Biochemist: The target is 8-oxo-dGTP diphosphatase from Pseudomonadota.

Target sequence: MTLKLVVACILKDTQGRVLITQRPAGKFMEGFWEFPGGKIESGETPEKALMREIKEELGITLQEKDLIPYSFISYRYEEFHALIPVYFTTTWEGEVQGLELQQFCWITLDEISQFPMLPANQILVTRLIQDESFFLKN

Starting minibinder: QEEDEDFDFRDFTSFEEVEERLDRLMERLERAVEAGDEEGIRRALRLTWYYLVVLVQNFPEEQVEEVLERLRRRMERVREAYERRRARR

The two are predicted to dock like this:
């Protein structure tokens, strides 16, 4: 079974919304939505990978000190096993842009059921809803 | 923090050393949860994830999968304890 390391981030704005992005055409499960992030490269910490991917995709700058480790998702797809360290943050520099032509959307947790989320990310959605006091407190 | 001062991606020499560090981090995490130490929990988790990435990137998949399953079970028990403590507040 091939193991794939992918990092993801829950970005929460001042209005309590989280950012999701849509998978582009031609990719695995195109049209599904996910929390932003990307592949962890060789020799890269998950935090550095997240900072790099978020800058490339969204044009914002994250700092390690503002990244809160939130969850580690392990999900077996048919052809690979995804391992996903997930961070939570409310702090970044800059304004979100769709720099890779991906659609993105700021949504509340109540709205998230309206979006077809990748299976691994659905686990994360369930945890966020169950962990409401953490989400509201932070 | 004691574990932060010893951490270095380039200083591990074996799979067993990484496993030992992960075990110490699990003990640290358990203590932090019992104490209600939110910062200690965050630091322990951050280091745990660093070592999990090291494990996945540097060792055979079969060995790695075994460790991941063991840690998953331990982490699930820790999460349950954390939730019980939080619910009492």
């Amino acid at each position: 079974m091939t193991l794939k390391l992918v990092v993801a981030c829950i970005l929460k704005d001042t209005q309590g919304r989280v950012l999701i992005t849509q998978r582009p055409a031609g990719k695995f499960m195109e049209g599904f939505w996910e929390f932003p992030g990307g592949k962890i490269e060789s020799g890269e910490t998950p935090e550095k990978a997240l900072m790099r991917e978020i800058k490339e995709e969204l044009g914002i700058t994250l700092q390690e000190k503002d990244l809160i480790p939130y969850s580690f998702i392990s999900y077996r797809y048919e052809e690979f096993h995804a391992l996903i360290p997930v961070y939570f943050t409310t702090t970044w520099e800059g304004e979100v842009q769709g720099l890779e032509l991906q659609q993105f959307c700021w949504i509340t947790l109540d709205e998230i059921s309206q979006f077809p989320m990748l299976p691994a990310n659905q686990i994360l959605v369930t945890r966020l809803i169950q962990d409401e006091s953490f989400f509201l407190k932070n | 923090q004691e574990e932060d001062e010893d951490f270095d991606f380039r200083d591990f020499t074996s799979f067993e050393e990484v496993e030992e560090r992960l075990d110490r981090l699990m003990e640290r995490l358990e203590r932090a949860v019992e104490a209600g130490d939110e910062e200690g929990i965050r630091r322990a988790l951050r280091l745990t994830w660093y070592y999990l990435v090291v494990l996945v990137q540097n060792f055979p998949e079969e060995q790695v999968e075994e460790v991941l399953e063991r840690l998953r079970r331990r982490m699930e028990r820790v999460r349950e304890a954390y939730e019980r403590r939080r619910a009492r507040r």

Structural biologist: Every structure and every effect on binding we discuss is a computational prediction, not a measurement.

Biochemist: The first trial mutates the binder with E61D. What happens?

Structural biologist: It is predicted to be harmless. E61, in helix 4, rests against the target's L3. The shorter aspartate keeps that contact and hydrogen-bonds to the L3 backbone, with no net benefit. The starting design remains the baseline.

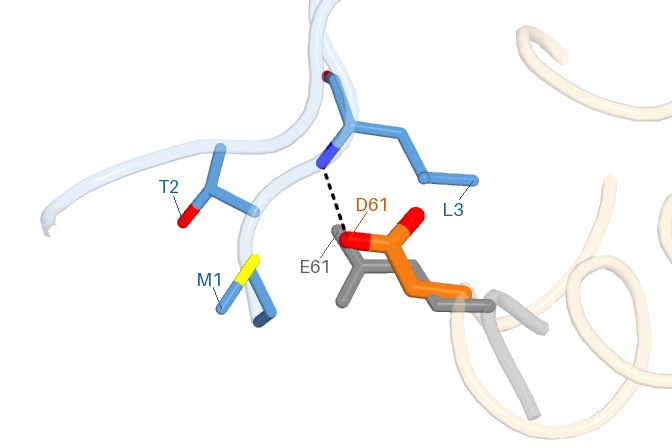
E61D near the target's M1, T2 and L3, with the old side chain gray, the new one orange and target residues blue. These views use one predicted model apiece and draw its polar contacts as dashes; the discussion ignores those that don't recur across predictions.

Biochemist: What about Q63E with R86A?

Structural biologist: The pair comes out level in the prediction and is not kept. Both sit in helix 4. Position 63 has no lasting target contact either way, while alanine gives up R86's hydrogen bond to the target's S133, suggesting that bond is dispensable.

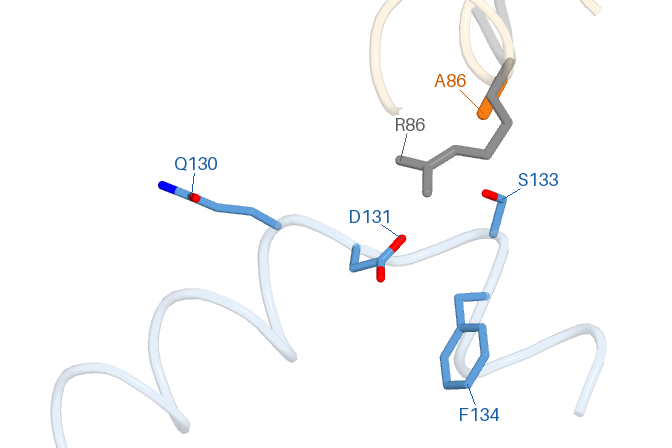
R86A beside the target's Q130, D131, S133 and F134.

Biochemist: And F12S, in a binder loop?

Structural biologist: Predicted binding is about the same, so the baseline stays. Neither side chain engages the target steadily. Elsewhere, the binder's F9 leaves the target's T45, and its R46 loses a hydrogen bond to the target's L67 backbone, at no apparent cost.

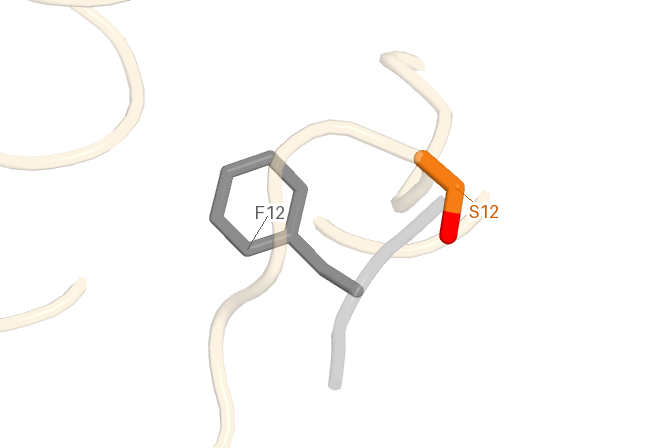
F12S with the old binder laid onto the new pose and no target residue close enough to draw.

Biochemist: How does Q57V fare?

Structural biologist: It is predicted to be very harmful, and is dropped. From helix 3, Q57 lies against the target's L5 and hydrogen-bonds to its E41 backbone. Valine holds neither contact, the binder shifts position, and its V56 loses the target's L3. A short, branched, nonpolar side chain probably lacks the reach and polar tip needed here.

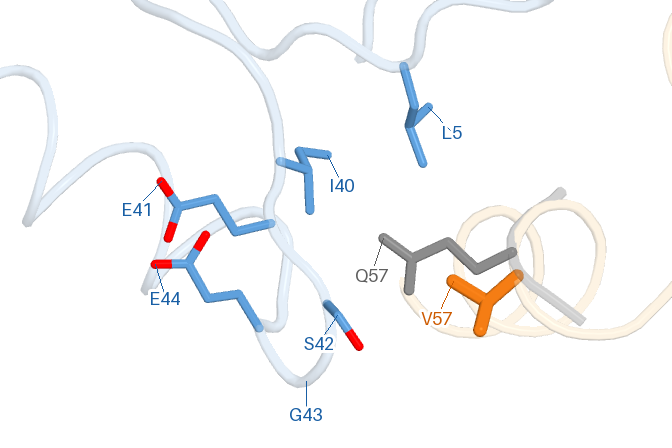
Q57V with the target's L5 and I40 through E44.

Biochemist: What does W49F do?

Structural biologist: That design is predicted to bind more tightly and becomes the baseline. W49, in helix 3, covers a largely hydrophobic patch of target strands: P69, Y70, S71, F72, P85, V86 and Y87. Phenylalanine keeps these except Y70 and V86. The smaller ring may sit more comfortably, though the contacts alone don't explain the gain.

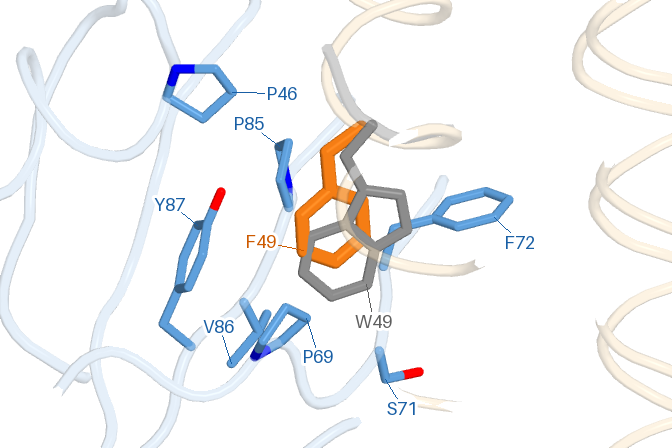
W49F among the target's P46, P69, S71, F72, P85, V86 and Y87.

Biochemist: With F49 in place, what about Y82F?

Structural biologist: It is predicted to be harmless, but isn't carried forward. Either ring leans from helix 4 onto the target's F134, so the tyrosine hydroxyl seems to add little.

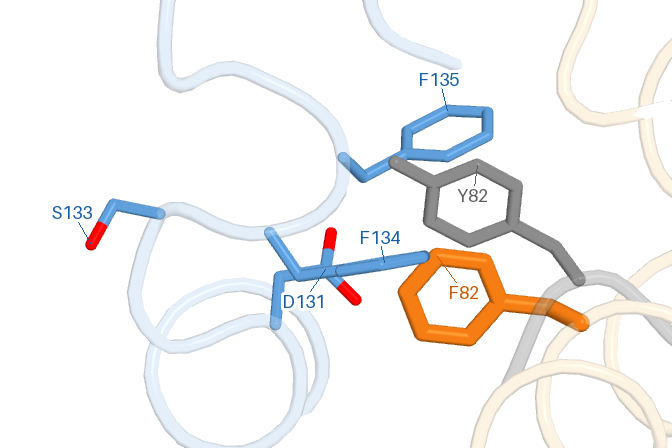
Y82F near the target's D131, S133, F134 and F135.

Biochemist: How does M75E compare?

Structural biologist: The prediction puts it even with the baseline, which stays. M75, in helix 4, touches the target's F72, and so does glutamate. Its methylene groups may stand in for methionine's chain well enough to make the charge tolerable.

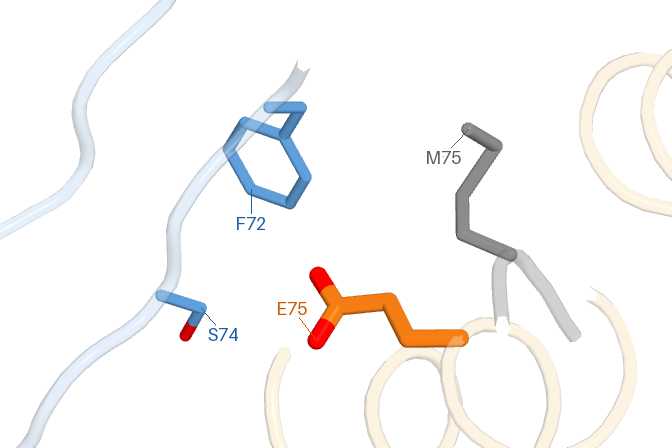
M75E beside the target's F72 and S74.

Biochemist: And Y50F together with M75F?

Structural biologist: Together they come out neither ahead nor behind in the prediction, and aren't kept. Y50, in helix 3, lies along the target's T45, P46 and E47, hydrogen-bonding to E47; phenylalanine makes no stable contact there. Meanwhile F75 reaches the target's S71 and R127 as well as F72. A loss and a gain may cancel, but this trial can't separate them.

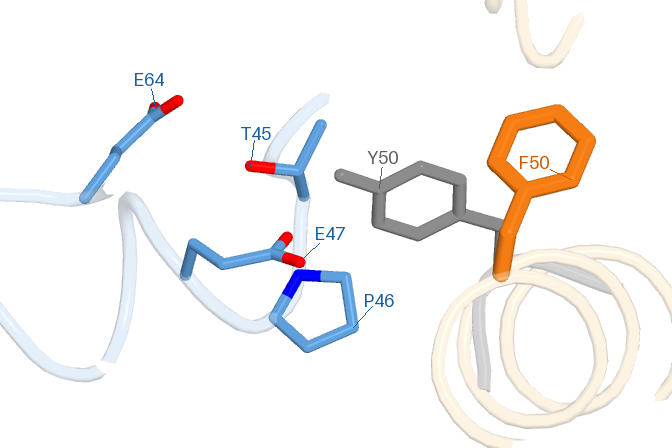
Y50F with the target's T45, P46, E47 and E64.

Biochemist: What comes of R79Y?

Structural biologist: Predicted binding hardly moves, and the baseline holds. R79, in helix 4, sits against the target's R127, putting positive charges close together. Tyrosine removes that pairing, still touches R127 and hydrogen-bonds to the target's S71. Small losses elsewhere, including the binder's Y50 leaving the target's T45, may offset the attractive chemistry.

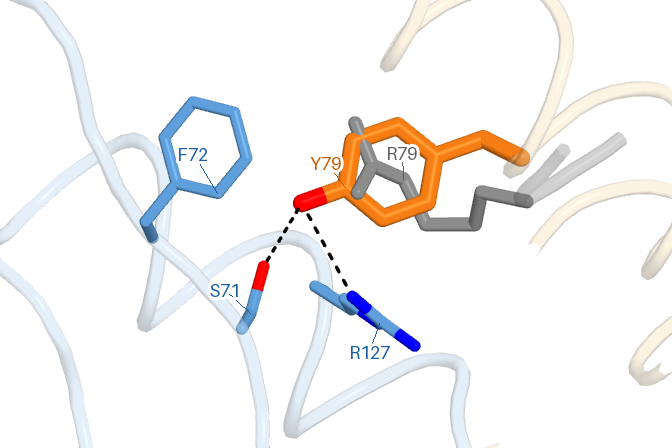
R79Y near the target's S71, F72 and R127.

Biochemist: What about Y50T?

Structural biologist: It comes out behind in the prediction and is set aside. Threonine only grazes the target's P46 and E47, losing tyrosine's contact with T45 and its hydrogen bond to E47. It is probably too short to span the gap. Phenylalanine lost those contacts too, but F75 may have masked the cost.

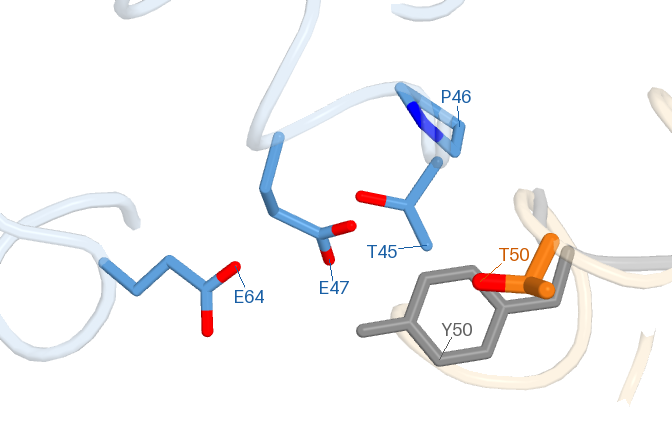
Y50T facing the target's T45, P46, E47 and E64.

Biochemist: How does E83D turn out?

Structural biologist: It is predicted to be neutral, so E83 stays in the baseline. This helix 4 glutamate just brushes the target's Q130. Aspartate forms a salt bridge with the target's R127 but also approaches its negative D131, so attraction and repulsion may balance.

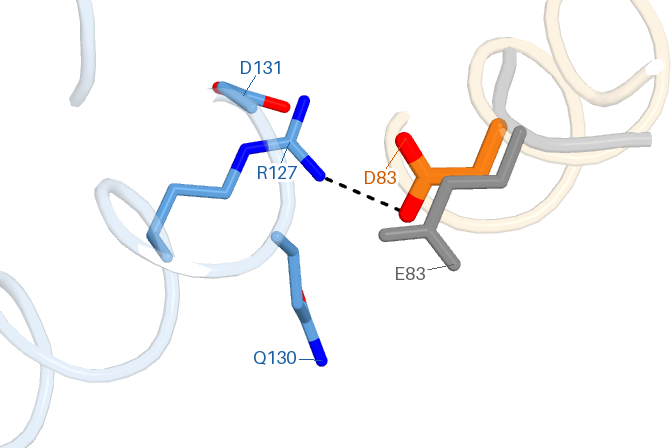
E83D near the target's R127, Q130 and D131.

Biochemist: And F49L?

Structural biologist: That is predicted to be harmless, though the baseline keeps F49. Leucine loses the target's S71 but still meets P69, F72, P85 and Y87. Apparently the patch needs no aromatic ring, and a medium-sized hydrophobic side chain suits it better than tryptophan.

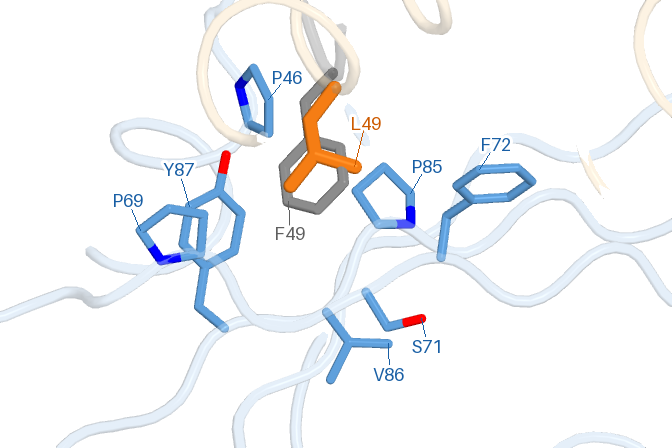
F49L among the target's P46, P69, S71, F72, P85, V86 and Y87.

Biochemist: What happens with Y82W?

Structural biologist: The prediction shows no real change, and it isn't adopted. Tryptophan gives up tyrosine's contact with the target's F134 and only skims D131 and S133. That ring-to-ring contact therefore seems to contribute little.

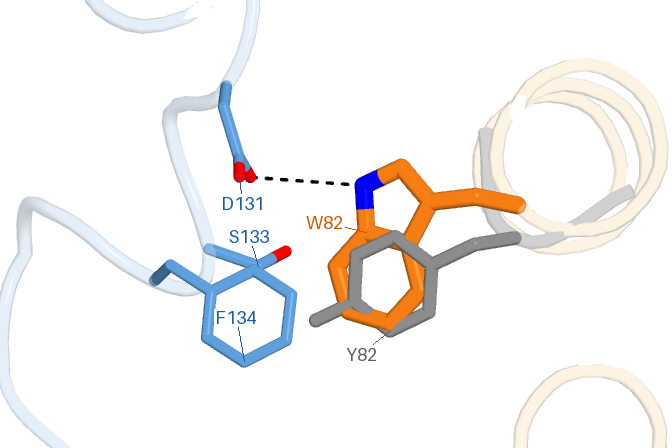
Y82W beside the target's D131, S133 and F134.

Biochemist: What about L52A with E69M?

Structural biologist: This design is predicted to bind more weakly and is dropped. L52, in helix 3, contacts the target's F72; alanine still does, but offers much less hydrophobic surface. The binder's position 69, in helix 4, has no persistent target contact before or after. I suspect thinner packing at 52, but neither mutation is tested alone.

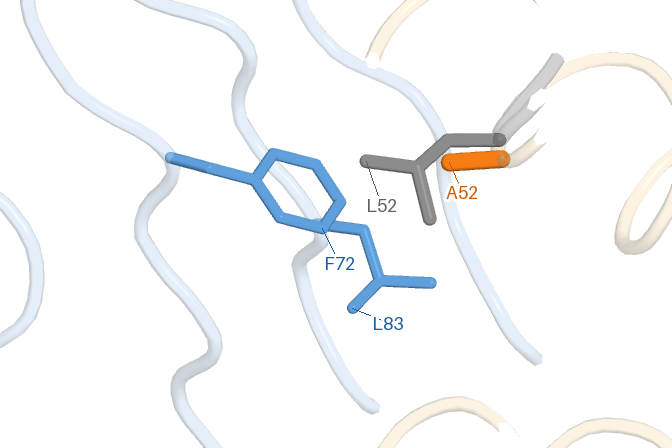
L52A near the target's F72 and L83.

Biochemist: How do M75F and E83R do together?

Structural biologist: They are predicted to be helpful, and both join F49 in the baseline. Where methionine met only the target's F72, phenylalanine also meets S71 and R127. Where glutamate brushed the target's Q130, arginine lies against it and forms a hydrogen bond. The binder's L52 also reaches the target's L83. Broader packing and a long hydrogen-bond donor could both help, so the credit belongs to the pair.

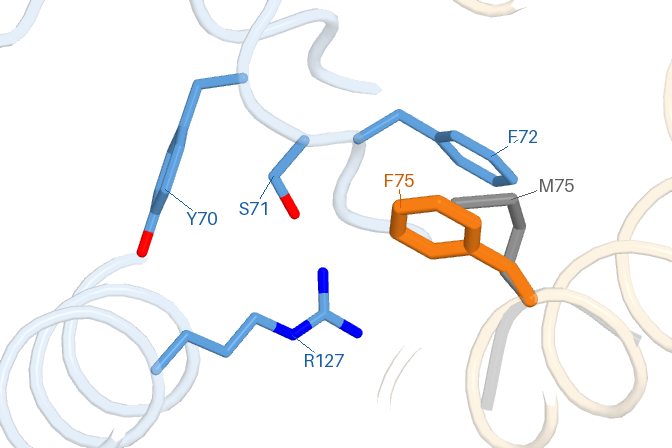
M75F with the target's Y70, S71, F72 and R127.

Biochemist: What does E27D do?

Structural biologist: It comes out level in the prediction, leaving the baseline unchanged. Position 27 is in helix 2, and neither acidic side chain holds any contact with the target.

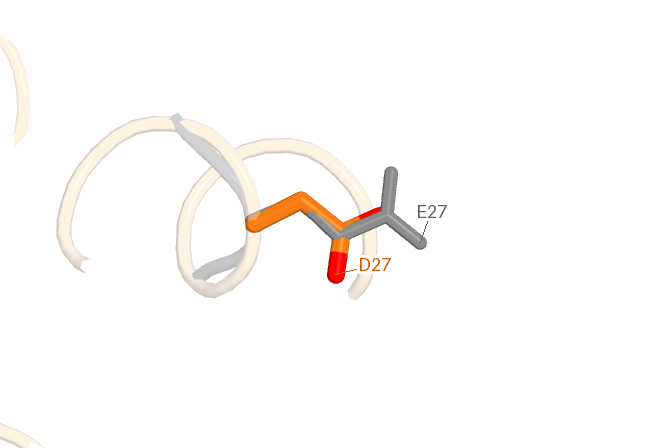
E27D, with no target residue close enough to draw.

Biochemist: And R42H?

Structural biologist: It is predicted to be harmless, and is not kept. In this baseline R42, in helix 3, touches the target's I68 and hydrogen-bonds to its P69 backbone. Histidine retains only the I68 contact, so that bond appears optional.

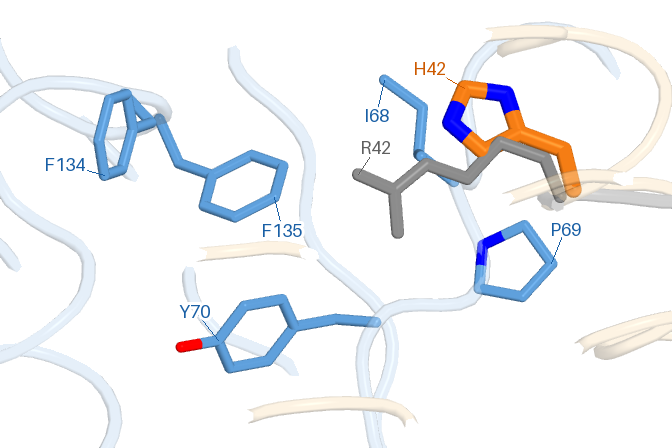
R42H near the target's I68, P69, Y70, F134 and F135.

Biochemist: Which design is best overall?

Structural biologist: The one carrying W49F, M75F and E83R. It comes out far ahead of the start in the prediction, with a confidently modelled interface.

Final sequence: QEEDEDFDFRDFTSFEEVEERLDRLMERLERAVEAGDEEGIRRALRLTFYYLVVLVQNFPEEQVEEVLERLRRRFERVREAYRRRRARR

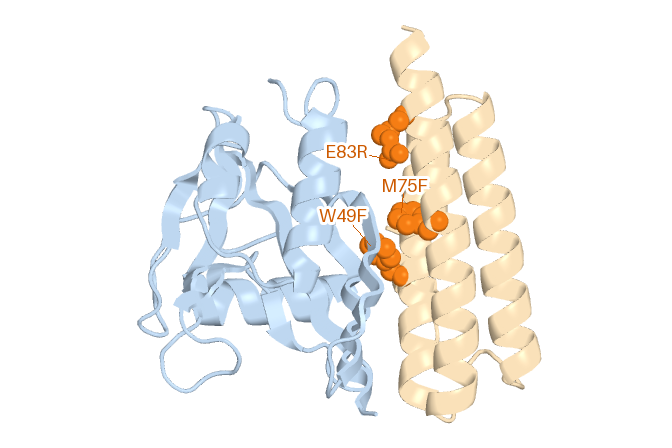
The final complex, with the target pale blue, the binder pale orange and side chains that differ from the start as orange spheres.

Biochemist: So what does this target want from a binder?

Structural biologist: The predictions favor a hydrophobic core from helix 3. Position 49 suits phenylalanine or leucine over the target's P69, F72, P85 and Y87. The binder's L52 covers the target's F72 and L83, while the binder's V53 and V56 meet the target's L5. Beside that core, they favor long side chains with polar tips: Y50 toward the target's E47, and Q57 against its L5. Q57's hydrogen bond to the target's E41 is absent from the final model, so reach may matter more than that bond.

On helix 4, they favor F75 and R83 together, facing the target's F72, R127 and Q130. The binder's positions 42, 61, 79 and 82 tolerate the replacements tried, and an extra hydrogen bond or salt bridge is no guarantee of tighter predicted binding. They argue against tryptophan at 49, threonine at 50, the L52A and E69M combination and, most strongly, valine at 57.